The target is an Lrp family DNA-binding transcriptional regulator from Betaproteobacteria: MRGIELDRYDYQILEALQKDARATHQKLAQEVPLSASQIGRRIQRLEEAGIIQGYHIALRPDLLDLSVTAFANVSLERHGEASIREFAAAISDLPEVLECYAVAGEADYWLRIVVQDLPSLSRFVMNKLMTLSLVRSVKSTVALEPIKHTTRLPLQPPAR

The starting design is a 63-residue minibinder: SMEGFFDRIREVLDAPYATGKFNVFPINLDVEKKDGFYHFVFTVRDEDGKVVALLKFAFPLPN

Backbone model:
């Protein structure tokens, strides 16, 4: 569905908010050549259009006893629309799964999982994933040292 | 048993393999359903790719 068209000022606002989501309209007006009230109306429009999906905090899992991140490839026993819906519903109920994508290749889905420790990972895979009747296999790799993690999108504003 | 297997994983990784908040050695945990069993393979490799811990275990699937 076609939403609103974004201009260069909308992109400047989005870029500034990606740097500091708590920036006031007045602070944004120092970076974007619009009044604070114009910025406020544009932000509201971006929210209503669904371009801004929300505001969240970033947390350090390693400081919150969430010491293991793993990436898992899941293969299903059966495929098709009903299987996709059933698996998606099951995944949506699992707070340990932070991301899930359908993928091409040998596996059907890719997951990012965050848990307390390796025994917790083992219990999660067994008790929450392998107990799903649709799941045939889970092949997981534990993440080592994090090198880069960002939610910041590389915006592509319109050309001059 | 399942609980015994999870405890064995903890024991394998308590000292040289799990130090603080991130693992320093490549670790894989694979589970598949085959021939009426869950088949678990837990593998730890060193920085040269050599396997330094390997646990294999199988449990029957529930009816």
């Amino acid at each position: 569905m076609r939403g609103i068209e974004l201009d260069r000022y909308d992109y400047q606002i989005l870029e500034a908010l990606q740097k500091d989501a708590r920036a006031t309209h007045q602070k944004l007006a120092q970076e974007v050549p619009l009044s604070a009230s114009q910025i406020g109306r544009r932000i509201q429009r971006l929210e209503e259009a669904g371009i801004i999906q929300g505001y969240h905090i970033a947390l350090r899992p390693d400081l919150l006893d969430l010491s293991v991140t793993a990436f898992a490839n899941v293969s299903l026993e059966r495929h098709g629309e009903a299987s996709i819906r059933e698996f998606a519903a099951a995944i949506s109920d699992l707070p340990e799964v932070l991301e899930c994508y359908a993928v091409a290749g040998e596996a059907d889905y890719w997951l990012r999982i965050v848990v307390q420790d390796l025994p917790s990972l083992s219990r999660f895979v067994m008790n929450k994933l392998m107990t799903l009747s649709l799941v045939r296999s889970v092949k997981s790799t534990v993440a080592l040292e994090p090198i880069k993690h960002t939610t910041r999108l590389p915006l592509q504003p319109p050309a001059r | 048993s399942m609980e015994g297997f999870f405890d064995r994983i903890r024991e394998v990784l308590d000292a040289p393999y799990a130090t603080g908040k991130f693992n320093v050695f490549p670790i894989n945990l694979d589970v598949e359903k085959k021939d009426g069993f869950y088949h678990f393979v837990f593998t730890v490799r060193d920085e040269d790719g050599k396997v330094v811990a390997l646990l294999k275990f199988a449990f029957p699937l529930p009816n």

The site combines a target strand, Arg136 to Val142, with a helix beginning at Leu118. The binder's first strand pairs with that strand through backbone hydrogen bonds from Ile27, Leu29, Val31 and Lys33, while its helix lies against the target's helix. Below, residues numbered up to 63 are the binder's, and higher numbers are the target's. All structures and binding outcomes here are predictions, with no affinity measurements behind them. Each candidate is compared with the parent sequence, meaning the best design so far.

The first candidate, Arg10→Lys + Phe22→Leu, leaves predicted binding essentially unchanged. Arg10 sits near the like-charged target Arg123, whereas lysine just grazes Pro119. In the binder's loop, leucine trades a faint contact with target Leu144 for packing against Leu118. Neither change is kept.

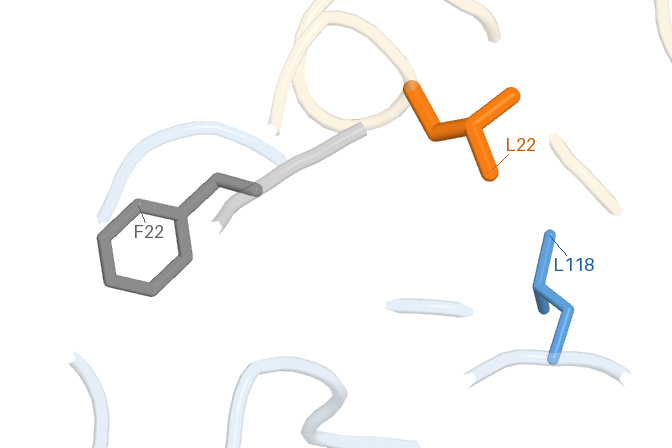
Phe22→Leu beside target Leu118, with the old binder overlaid on the new pose, the old side chain gray, the new one orange and the target blue. Each close-up shows one of several predicted models, with close polar atoms joined by dashes; some don't hold up in repeat predictions, and the text doesn't count them.

Pro16→Leu + Phe40→Pro is predicted to bind more tightly. The contacts do not explain why: position 16 has no lasting target contact, and position 40, on the second strand, rests against target Met126 either way. Removing a proline may steady the binder's helix, but neither change is tested alone. Both enter the parent sequence.

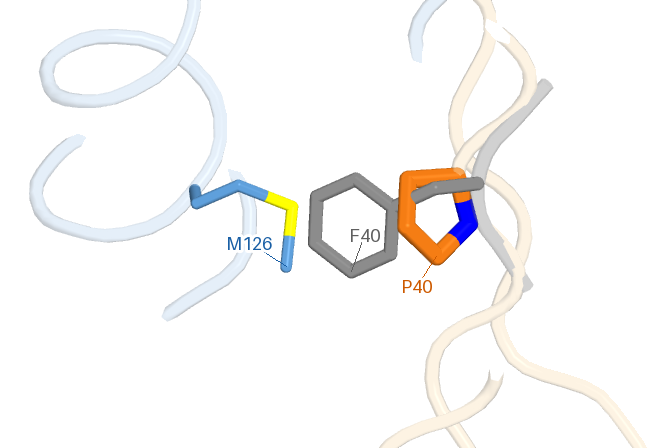
Phe40→Pro next to target Met126.

With Glu3→Val + Glu32→Arg + Phe59→Val, predicted binding is weaker. Valine at loop position 59 no longer reaches target Met126, and position 3 loses its light touch on Arg123. Arg32 lies against Ser137 as the glutamate does, but brings positive charge to a target strand that already carries Arg136 and Lys139. Lost packing or charge could be responsible, and the set is dropped.

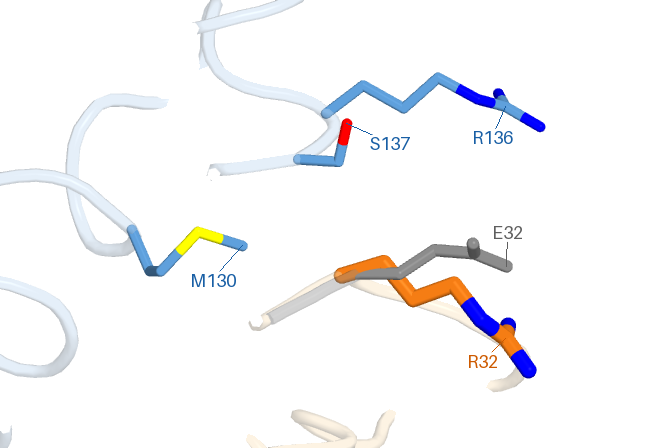
Glu32→Arg with target Met130, Arg136 and Ser137.

Glu3→Tyr + Arg10→Trp is predicted to bind more weakly. Yet both helix positions gain contacts: Tyr3 hydrogen-bonds to target Asn127, and Trp10 covers Leu118 and Pro119 while bonding to Ser122. Binder Asp7 also gains a salt bridge to Arg123. However, Ile9 comes away from Leu118 and Pro119, and Phe6 from Arg123, suggesting that the bulky rings unseat the helix. The parent sequence stays.

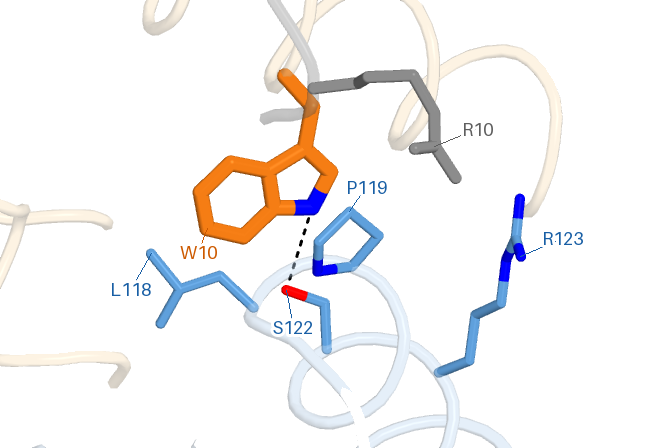
Arg10→Trp among target Leu118, Pro119, Ser122 and Arg123.

For Asn23→Asp + Asn28→Glu, predicted binding is about the same. Loop position 23 is marginal to the interface with either residue. On the first strand, Glu28 gives up the asparagine's hydrogen bonds to target Thr141 and the Ser140 backbone, so those bonds appear dispensable. The pair is not carried forward.

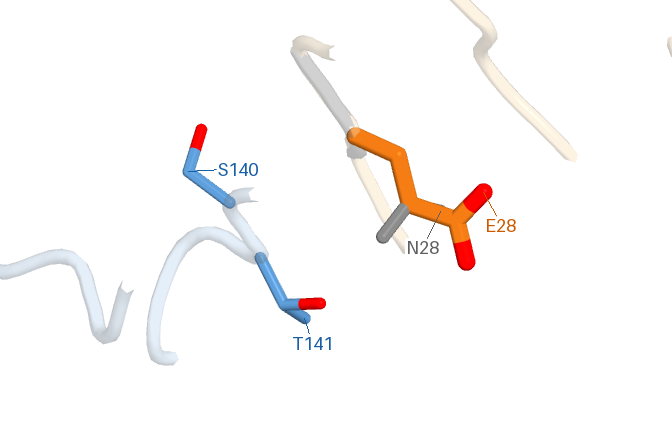
Asn28→Glu opposite target Ser140 and Thr141.

Phe6→Val + Leu13→Glu makes predicted binding much stronger. Valine touches target Pro119 and Arg123, where phenylalanine spans Ser122, Arg123 and Met126. Glu13 retains packing on Leu118 and adds a hydrogen bond to its backbone, while binder Asn23 gains a backbone bond with Glu145. The first turn of a helix exposes amide groups that suit a carboxylate, which may outweigh repulsion from nearby target Asp117. The two effects are not separated here, and both changes join the parent sequence.

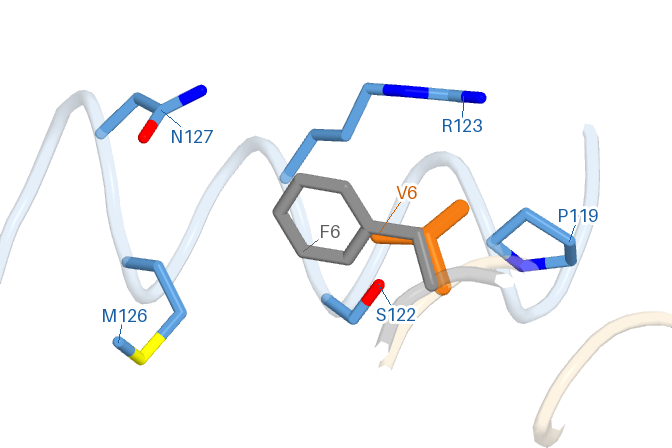
Phe6→Val with target Pro119, Ser122, Arg123, Met126 and Asn127.

Met2→Gln + Asn23→Met has no clear effect on predicted binding. At the start of the binder's helix, packing against target Met126 gives way to a hydrogen bond with Asn127. Met23 stays against Leu144 but lacks the backbone bond to Glu145. These exchanges may cancel or simply matter little, and neither is retained.

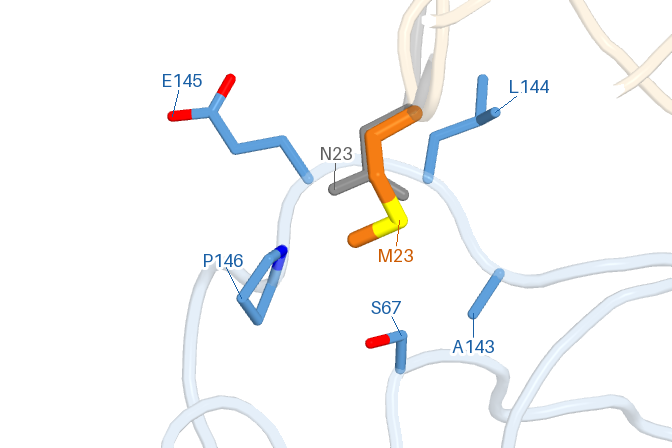
Asn23→Met with target Ser67, Ala143, Leu144, Glu145 and Pro146.

Predicted binding is greatly reduced by Ile27→Lys + Val31→Trp + Glu32→Trp. In the parent sequence, Ile27 meets target Leu118 and Val142, Val31 nestles among Val125, Met126 and Met130, and Glu32 rests on Ser137. The candidate cannot be placed reliably, so its contacts are unknown. A charge at one hydrophobic position and a large ring at another could plausibly disrupt the strand pairing. All three changes are discarded.

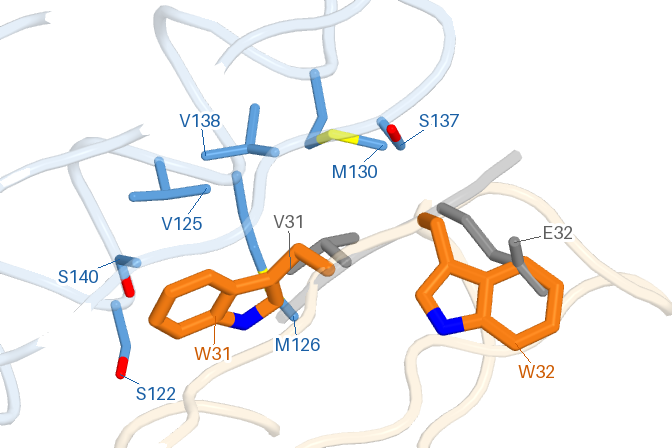
Val31→Trp + Glu32→Trp with target residues including Val125, Met126, Met130 and Ser137.

Arg10→Glu + Glu13→Leu + Glu32→Met is predicted to bind far more weakly. Arg10 forms a salt bridge with target Asp117 in the parent sequence, which glutamate cannot do. Leu13 still touches Leu118, but its side chain cannot hydrogen-bond to the backbone. Binder Ile9 and Phe22 also lose Leu118, and Asn23 loses its bond to Glu145. Since Met32 preserves the Ser137 contact, the helix changes look the likelier cause. The parent sequence is retained.

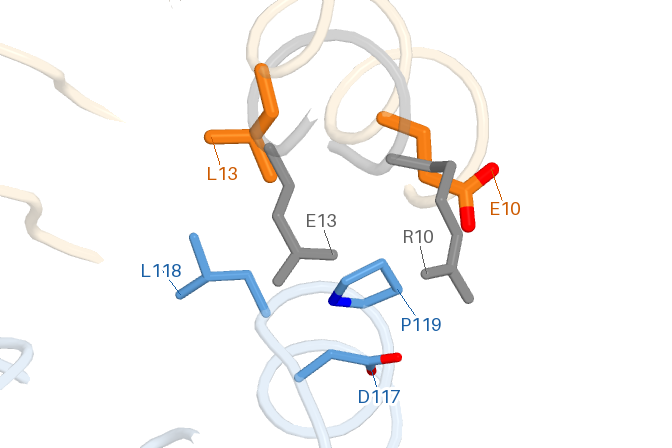
Arg10→Glu + Glu13→Leu around target Asp117, Leu118 and Pro119.

With Arg10→Ile + Glu13→Asp + Asp30→Lys, predicted binding is much weaker. No trustworthy arrangement emerges, leaving only the old contacts to reason from. Isoleucine cannot form the salt bridge to target Asp117, aspartate has less reach toward the Leu118 backbone, and Lys30 puts a positive charge where Asp30 lies against Lys139. Their shares of the loss are unknown, and none is kept.

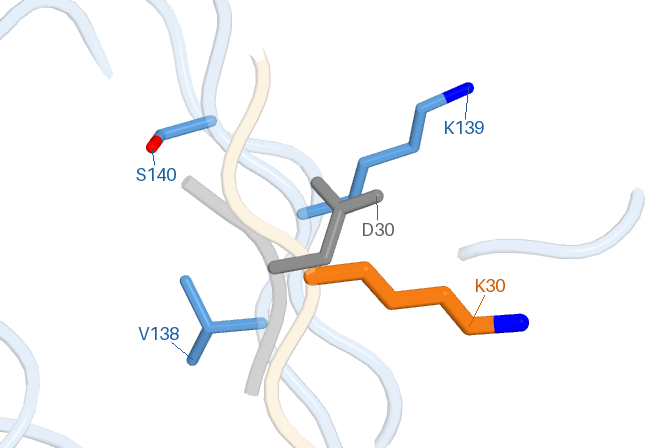
Asp30→Lys with target Val138, Lys139 and Ser140.

Ile9→Val + Asn28→His leaves predicted binding roughly level. The smaller valine still reaches target Leu118 and Pro119 from the binder's helix. Histidine keeps a hydrogen bond to Thr141 and packs against it, though the bond to Ser140 goes. Both look like tolerable substitutes, but the parent sequence stands.

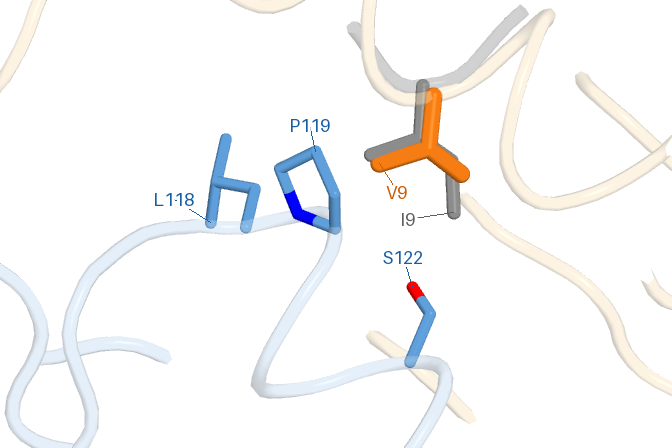
Ile9→Val near target Leu118, Pro119 and Ser122.

After Val6→Phe + Asn28→Asp + Pro40→Phe, predicted binding is practically unchanged. Phe6 contacts target Ser122 instead of Pro119 and keeps Arg123, while Asp28 retains only the bond to Thr141. Phe40 meets Met126 as proline does, but binder Val31 loses its contact there. Small gains and losses may offset each other, and the set is not adopted.

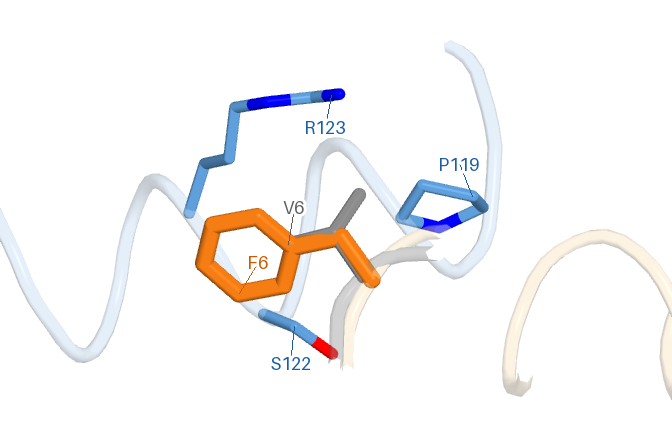
Val6→Phe beside target Pro119, Ser122 and Arg123.

Ile27→Val + Pro40→Ala is predicted to bind about as tightly as the parent sequence, which stays in place. Val27 loses target Leu118 but keeps both its packing and its backbone bond with Val142. Ala40 only brushes Met126, and binder Tyr38 slips off that residue. Modest trimming seems acceptable while the strand pairing survives.

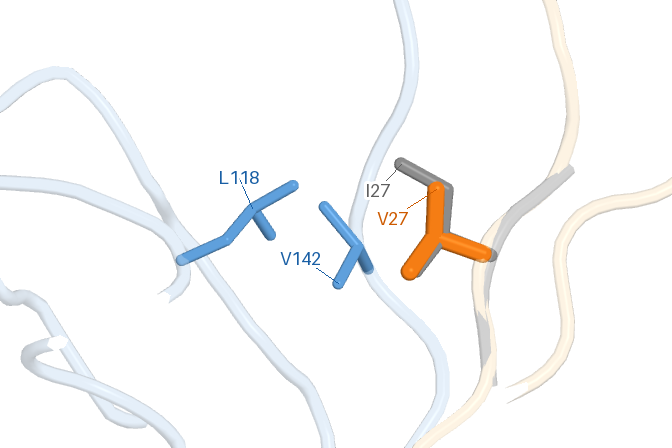
Ile27→Val with target Leu118 and Val142.

Predicted binding is improved by Val6→Phe + Val24→Thr + Leu61→Ile. This time the Phe6 ring reaches target Met126 as well as Ser122 and Arg123, while Thr24 and Ile61, both in loops, make no persistent target contact. Aromatic packing on methionine is a plausible contributor, but Phe6 brings no net gain alongside Asp28 and Phe40, so context or the loop changes may matter. All three pass into the parent sequence.

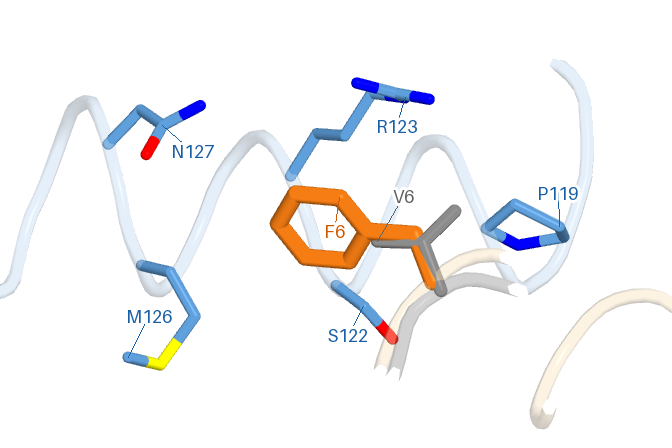
Val6→Phe among target Pro119, Ser122, Arg123, Met126 and Asn127.

Glu13→Asp + Tyr17→Leu makes little difference to predicted binding. Asp13 lies against target Leu118 and Pro119 without the backbone hydrogen bond, and Leu17 loses only a glancing contact with Ser67. This suggests that negative charge near the start of the target helix matters more than that particular bond. Neither change is taken up.

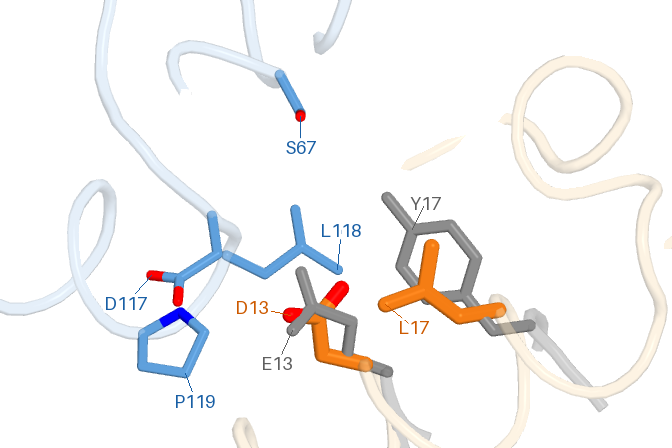
Glu13→Asp + Tyr17→Leu with target Ser67, Asp117, Leu118 and Pro119.

For Phe5→Tyr + Phe6→Lys, predicted binding is reduced. Position 5 is peripheral with either ring. Lys6 gives up the packing on target Ser122, Arg123 and Met126 and places a like charge beside Arg123, whose salt bridge with binder Glu3 also disappears. The lysine is therefore the more probable cause, and the pair is rejected.

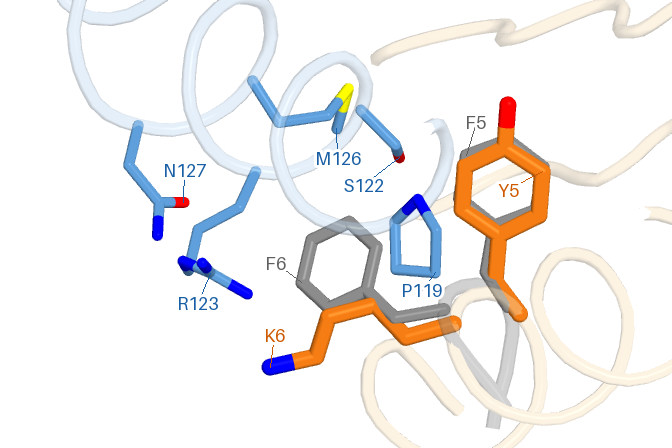
Phe5→Tyr + Phe6→Lys with target Pro119, Ser122, Arg123, Met126 and Asn127.

The best design overall carries Leu13→Glu + Pro16→Leu + Val24→Thr + Phe40→Pro + Leu61→Ile and is predicted to bind far more tightly than the starting design: SMEGFFDRIREVEDALYATGKFNTFPINLDVEKKDGFYHPVFTVRDEDGKVVALLKFAFPIPN

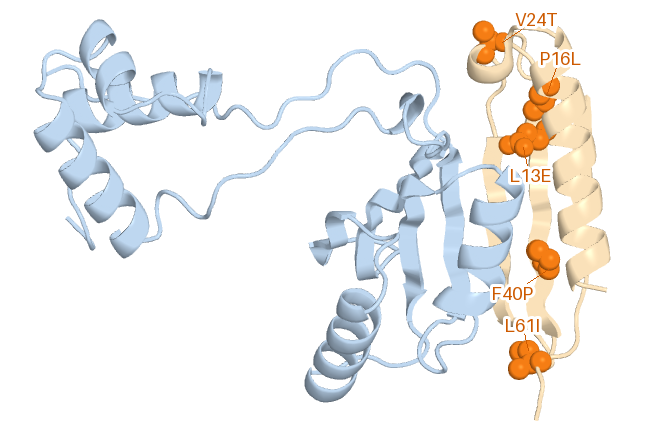
The final complex, with the target pale blue, the binder pale orange and the side chains that differ from the start as orange spheres.

Against this target, the predictions favor a binder strand paired along Arg136 to Val142, with medium-sized hydrophobic side chains at binder positions 27, 29 and 31, and Asp30 beside target Lys139. Lys33 bonds to the backbone of the neighboring target loop, although it and Leu29 are never varied. Position 28 accepts several polar residues.

On the binder's helix, they favor an acidic residue at 13 near the Leu118 backbone, a positive one at 10 for target Asp117, and isoleucine or valine at 9. Position 6 suits a hydrophobic residue, with phenylalanine joining Met2, Val31, Tyr38, Pro40 and Phe59 around target Met126. Because the changes come in groups, the warnings are inferences: avoid lysine at 6, 27 or 30, loss of the positive charge at 10, bulky rings at 3, 10 or 31, and shrinking Phe59.